Mutating a minibinder against a rubrerythrin-domain protein

The target was a rubrerythrin diiron-binding domain-containing protein from Erysipelotrichales, and the starting design was a 63-residue minibinder with three helices. All structures and outcomes here were computed, and none was measured.

Target sequence: MNREQLQSYIYTEKLLAQLYRQAAAMATLQSERQVLLAFARDAEQNANYLNHFYREEFGTNFDPMIPEGNIQGTYRDLLNEIQKQELASYLELRKLTYNQGNIELRETIRAITDVKLGHILTLLAIVTNMNTPGEERTQKFFK

Starting binder: MSFDEFDREIMRKFVEKVLKNYPDNPEKIAENLKGIISDEEIEEEAKEFFRSFLKALEEELAQ

Predicted starting complex, target first:
Amino acid sequence: MNREQLQSYIYTEKLLAQLYRQAAAMATLQSERQVLLAFARDAEQNANYLNHFYREEFGTNFDPMIPEGNIQGTYRDLLNEIQKQELASYLELRKLTYNQGNIELRETIRAITDVKLGHILTLLAIVTNMNTPGEERTQKFFK
Amino acid sequence: MSFDEFDREIMRKFVEKVLKNYPDNPEKIAENLKGIISDEEIEEEAKEFFRSFLKALEEELAQ
Repeated sequence: MNREQLQSYIYTEKLLAQLYRQAAAMATLQSERQVLLAFARDAEQNANYLNHFYREEFGTNFDPMIPEGNIQGTYRDLLNEIQKQELASYLELRKLTYNQGNIELRETIRAITDVKLGHILTLLAIVTNMNTPGEERTQKFFK
Repeated sequence: MSFDEFDREIMRKFVEKVLKNYPDNPEKIAENLKGIISDEEIEEEAKEFFRSFLKALEEELAQ
């Protein structure tokens, strides 16, 4: 894994943490809010795990500026955007484990990808429950 | 190194966990997945992931 790849993965986890916090602020159900806040914490921890390897290789942390909540749209739009970001990152990280000679890094990436898969499936369940009868659907993504 | 070949068992385990924690009307989850897979704006690699999840979910529901 080169420097630019590791920076990209660290940035992505920090961005996801912020998007999850934004989604939690939009959630009307307490159970969904608490789950999304937990996922924000997971993403920060994933960034911290990756920064451990970045610091060992390059001598410093990568601490990029993450712009505050500029995602326009509904709660559902934001959850779908987070899901796309999570899945794209999951698939890239998964491919790296096959050729990673550093065992500690490989196991860290595997742990991160397990967390991200759980997030993806949970987001799918949350969005699916929004389509329960008795609620109006205004989102075009699923029509 | 297709997603289907290496992730099928892991996908089944996650389907079981999701259904245990979100048991209300799993057929709606399957319908939502079919909508996502048909959406031209969704990236093909993401569709492959959701196809694998749909297959694992349908196998679990058929039991």

The binder lay against a largely helical surface. Its Ile10, Phe14, Val18, Leu33, Phe49, Phe50 and Phe53 covered a hydrophobic patch formed by target Leu87, Leu117, Ile120, Leu121 and Leu124. Around that patch, binder Asp7 and Glu45 made salt bridges with target Arg94 and Lys95, respectively, and binder Asn32 hydrogen-bonded to target Thr128. Below, all mutations and all residues numbered up to 63 belong to the binder, while higher numbers belong to the target.

Step 1. F6R was predicted to improve binding greatly. Phe6, in helix 1, had no consistent contact, whereas Arg6 formed salt bridges with target Glu107 and Asp114 and packed against Arg110. The binder also shifted, bringing Met1 onto target Tyr90. Pairing with the carboxylates probably outweighed repulsion from Arg110. This variant became the current lead.

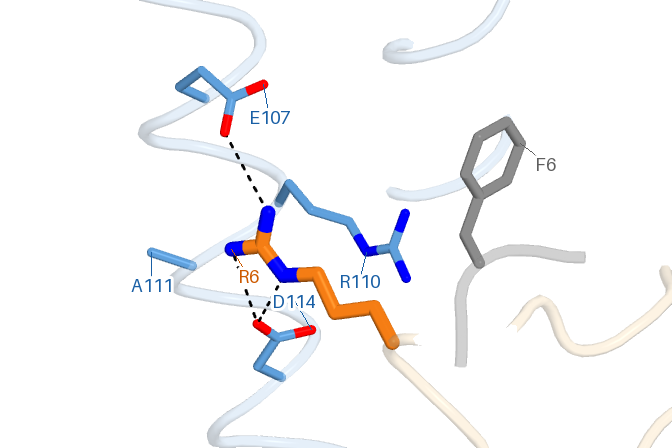
F6R beside target Glu107, Arg110 and Asp114, with the old binder overlaid on the new pose (old side chain gray, new one orange, target residues blue). In every panel, a dashed line is a polar contact in that particular model; a bond that most other predictions lack is treated as absent in the text.

Step 2. R6E+E45R made predicted binding much weaker. The variant could not be placed reliably, so its contacts were unknown. Both charge reversals plausibly turned attraction into repulsion: position 6 had faced target Glu107 and Asp114, and position 45, in helix 3, had faced Lys95. Their effects could not be separated.

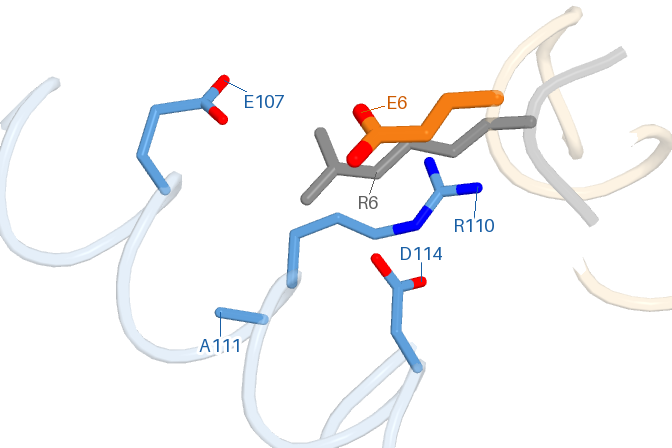
R6E overlaid on the earlier pose, near target Glu107, Arg110 and Asp114.

Step 3. With D4Y+K17L, predicted affinity decreased sharply, and no dependable binding mode emerged. Asp4, in the N-terminal loop, had formed a salt bridge with target Arg110, while Lys17 in helix 1 had no regular partner. Losing the acid was a likely contributor, although K17L was never tried alone.

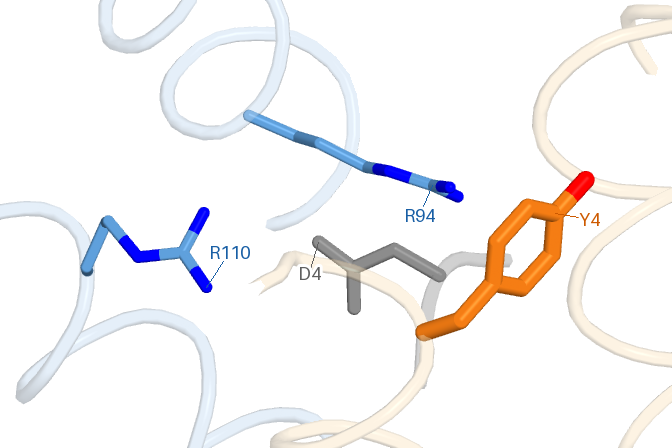
D4Y with target Arg94 and Arg110.

Step 4. D4M was predicted to impair binding severely. Met4 gave up the salt bridge to target Arg110 without finding another lasting contact, and binder Asp7 lost its own bridge to that arginine. New packing by Phe3 did not compensate, which suggested that this basic patch needed a negative charge more than a hydrophobic neighbor.

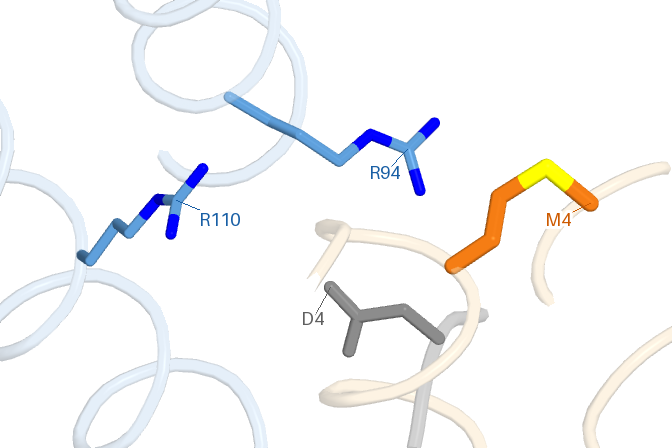
D4M beside target Arg94 and Arg110.

Step 5. I10A+F49I left predicted affinity about the same. In helix 1, Ala10 lost the packing that Ile10 had made on target Asp114 and Leu117. In helix 3, Ile49 kept Tyr90 but no longer reached Leu87, Leu117 or Ile120. Binder Met11 and Phe50 picked up Leu117 and Ile120, respectively, perhaps making up for the smaller side chains. Neither mutation was kept at this step.

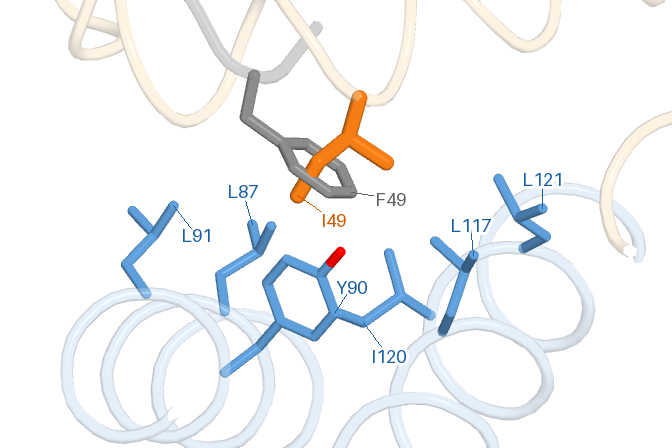
F49I among target Leu87, Tyr90, Leu91, Leu117 and Ile120.

Step 6. Predicted binding was far weaker with R6M. Methionine still packed against target Arg110, but the salt bridges to Glu107 and Asp114 disappeared, the binder shifted, and Asp4 lost its bridge too. Since both phenylalanine and methionine fared much worse than arginine, positive charge seemed to matter more here than bulk.

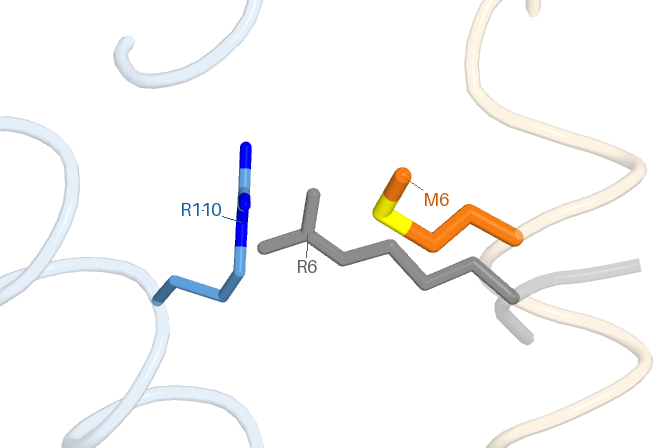
R6M beside target Arg110, with the old binder overlaid on the new pose.

Step 7. D7V+F14Y decreased predicted affinity. Asp7 had bridged target Arg94 and Arg110, whereas Val7 only grazed Tyr90 and Leu117. Further along helix 1, Tyr14 packed on Gly118 and Leu121, where Phe14 had touched Leu121 and Ala125, and the pose moved. The lost salt bridges offered a reasonable explanation, but the tyrosine could also have contributed.

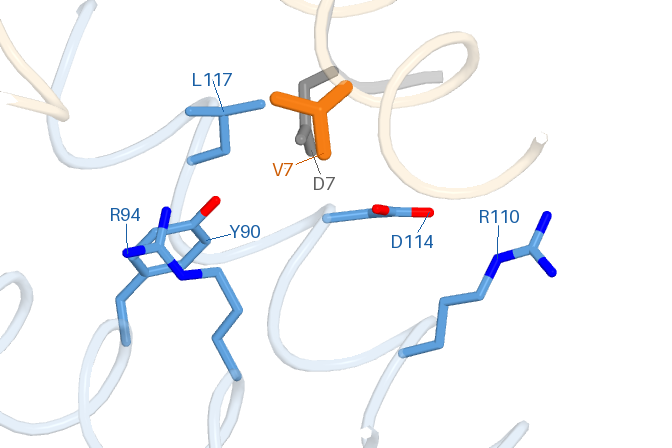
D7V with target Tyr90, Arg94, Arg110, Asp114 and Leu117.

Step 8. E45Q made no appreciable difference to predicted binding and was not kept. Gln45 preserved the packing on target Leu91 while losing the salt bridge to Lys95. That bridge therefore looked dispensable, as surface ion pairs often are when water competes well for both partners.

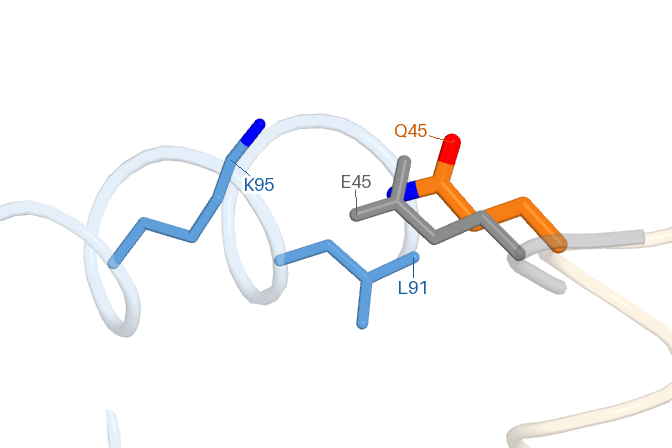
E45Q next to target Leu91 and Lys95.

Step 9. M1E caused a large decrease in predicted affinity. The N-terminal methionine had rested on target Tyr90 and Arg94, while glutamate found no stable partner. Binder Ser2 and Phe3 gained contacts in that area, but these apparently did not replace the lost packing. Simply adding an acid near an arginine did not produce a salt bridge.

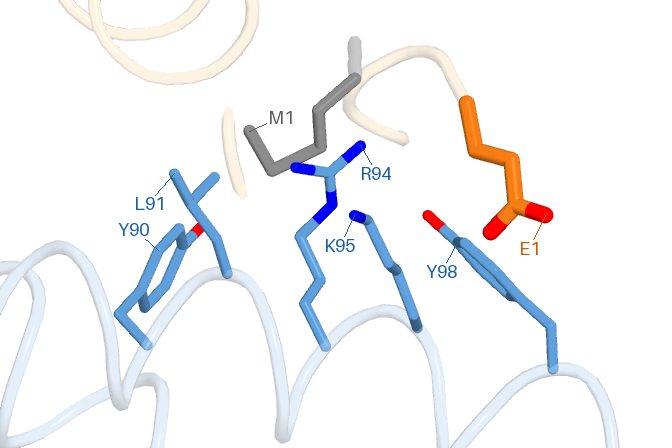
M1E near target Tyr90, Arg94, Lys95 and Tyr98.

Step 10. D7R was predicted to impair binding heavily. It replaced the salt bridges to target Arg94 and Arg110 with a positive charge close to Arg94, and the bridge from binder Asp4 to Arg110 also vanished. Although Asp7 had sat near the target's acidic Asp114, the arginines appeared to set the charge preference at this position.

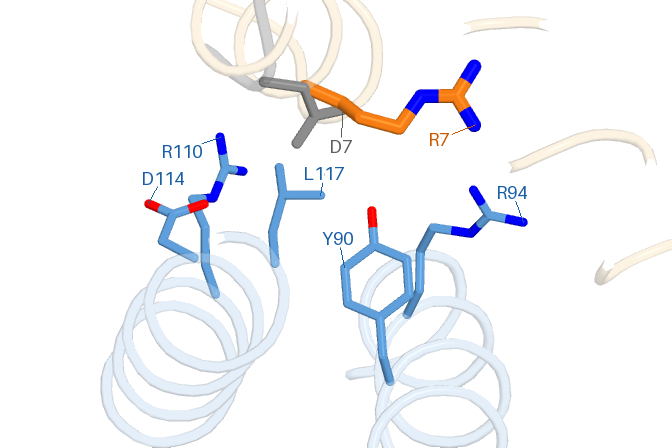
D7R among target Arg94, Arg110 and Asp114.

Step 11. Y22F gave much weaker predicted binding. In the current lead, this loop tyrosine had no persistent target contact, whereas Phe22 packed on Thr122, Ala125 and Ile126. Helix 1 gained some packing as well, while Met1 left Tyr90 and Asp7 left Leu117. The contacts did not explain so large a penalty for removing a hydroxyl.

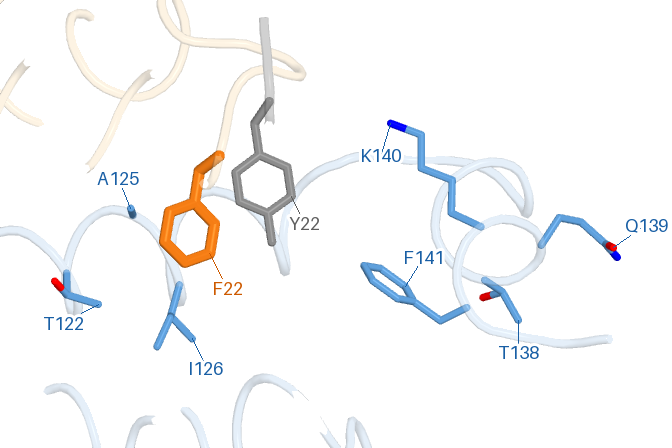
Y22F with target Thr122, Ala125, Ile126 and Phe141.

Step 12. A46I+F49I increased predicted affinity. In helix 3, Ala46 had only brushed target Leu87, and Ile46 packed against it. Ile49 sat on Tyr90 and Leu91, giving up the phenylalanine's reach to Leu87, Leu117 and Ile120, while binder Met11 gained Leu117. Enlarging one side chain and shrinking another a turn away may have improved the fit, though neither mutation was tested alone. Both joined F6R in the current lead.

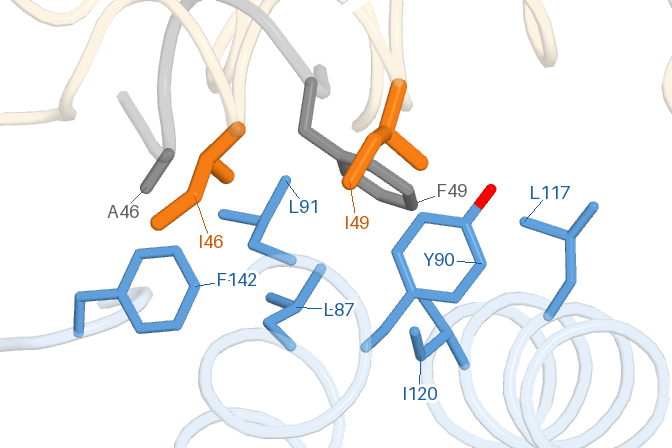
A46I+F49I against target Leu87, Tyr90, Leu91, Leu117 and Ile120.

Step 13. N32E+L33Q weakened predicted binding drastically, leaving no trustworthy placement. In helix 2, Asn32 had hydrogen-bonded to target Thr128, and Leu33 had packed on Leu124. Putting a charge and a polar amide beside the hydrophobic patch probably made burial costly, but either mutation could have dominated.

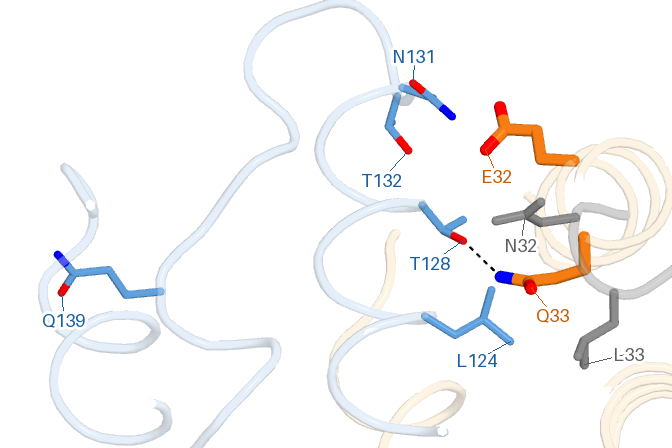
N32E+L33Q near target Leu124, Thr128 and Asn131.

Step 14. With F14H, predicted binding was stronger. Phe14 had packed on target Gly118, Leu121 and Thr122. His14 packed on Leu117 and Gly118 and hydrogen-bonded to the backbone of Asp114 and Gly118. Glycine leaves a helix backbone relatively exposed, which may have suited a smaller, polar ring. Binder Val15 and Asp39 also gained contacts with Leu121 and Lys140, respectively. The mutation was carried forward.

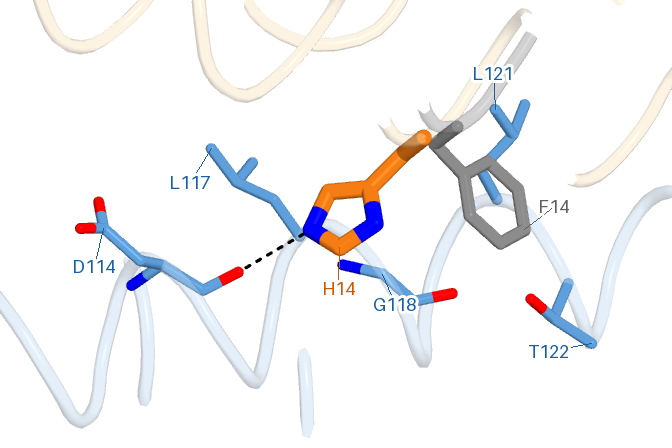
F14H beside target Asp114, Leu117, Gly118 and Leu121.

Step 15. D4L was predicted to impair binding. In the current lead, Asp4 bridged both target Arg94 and Arg110. Leucine held neither, and binder Met1 also lost its packing on Tyr90 and Arg94. As with the tyrosine and methionine variants, the result pointed to a need for the carboxylate.

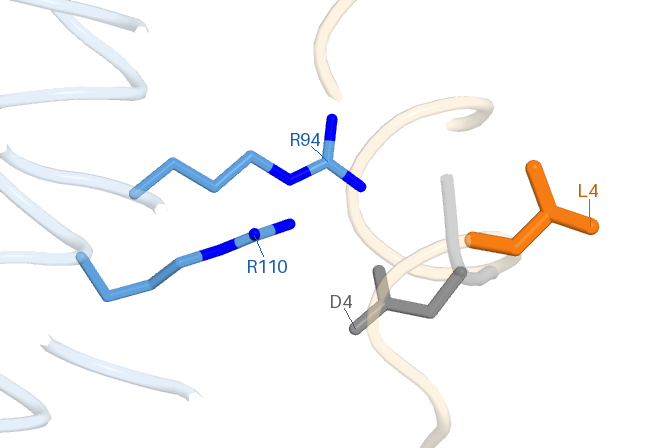
D4L with target Arg94 and Arg110.

Step 16. M1E, now made in the updated lead, left predicted affinity essentially unchanged and was not adopted. Glu1 exchanged the methionine's contacts on target Tyr90 and Arg94 for packing on Tyr98. That alternative contact may explain the contrast with step 9, and it suggested that a mutation's cost depended on the rest of the binder.

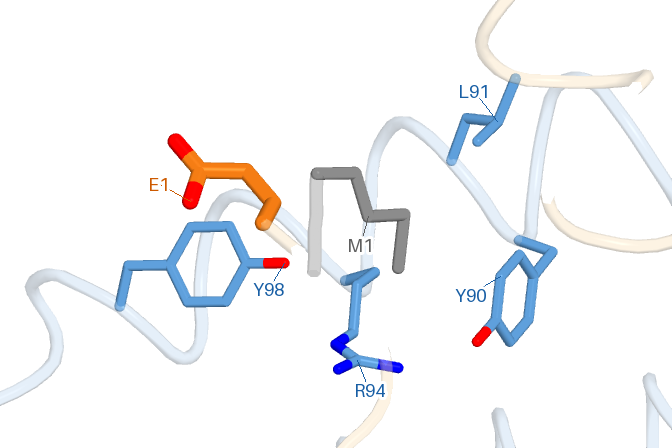
M1E with target Tyr90, Leu91, Arg94 and Tyr98.

Step 17. Predicted affinity decreased steeply with F50E, and the binder could no longer be positioned with confidence. Phe50, in helix 3, had packed on target Leu87, Ile120 and Phe141. Glutamate presumably both removed that packing and introduced a charge poorly suited to such nonpolar surroundings.

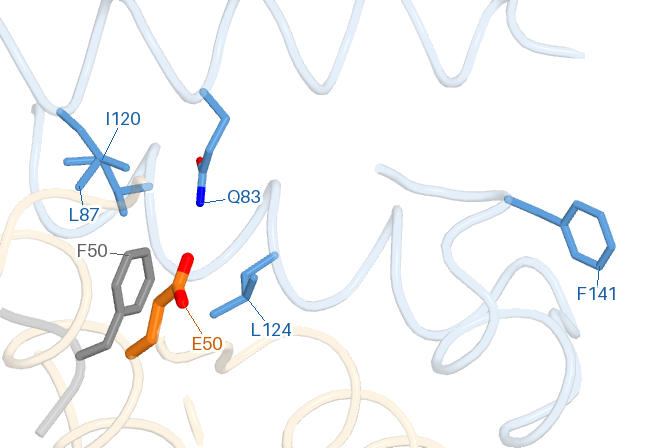
F50E among target Leu87, Ile120, Leu124 and Phe141.

The best design overall came from step 14 and carried F6R+F14H+A46I+F49I. Its interface was modelled with confidence, and its predicted binding was far stronger than that of the starting design.

Final binder: MSFDERDREIMRKHVEKVLKNYPDNPEKIAENLKGIISDEEIEEEIKEIFRSFLKALEEELAQ

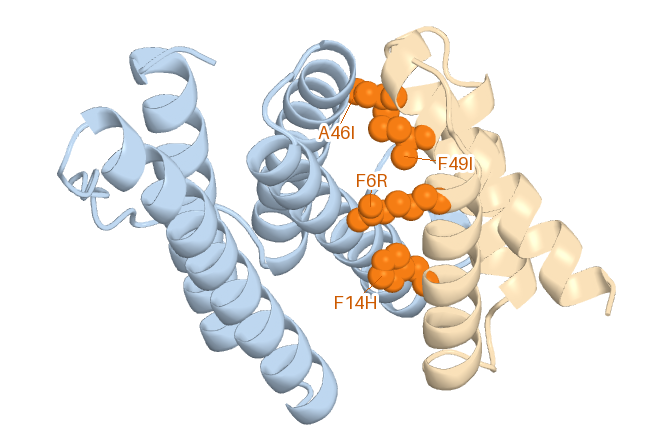
The final complex, with the target pale blue, the binder pale orange and the side chains changed by F6R+F14H+A46I+F49I as orange spheres.

For this target, the predictions favored a precise charge pattern near the binder's N-terminus: arginine at position 6 for target Glu107 and Asp114, and aspartates at 4 and 7 for Arg94 and Arg110. They also favored histidine at 14, within reach of the backbone around Gly118. Over the hydrophobic surface, the preferred arrangement paired isoleucines at 46 and 49 against Leu87, Tyr90 and Leu91, retained Phe50, and kept Asn32 and Leu33 together against Thr128 and Leu124.

The same predictions argued against neutralizing or reversing the charges at 4, 6 and 7, putting an acid at 50, or removing the hydroxyl of Tyr22. Position 45 tolerated glutamine, whereas position 1 tolerated glutamate only in the later background. Extra hydrophobic contact was not, by itself, a dependable sign of stronger predicted binding.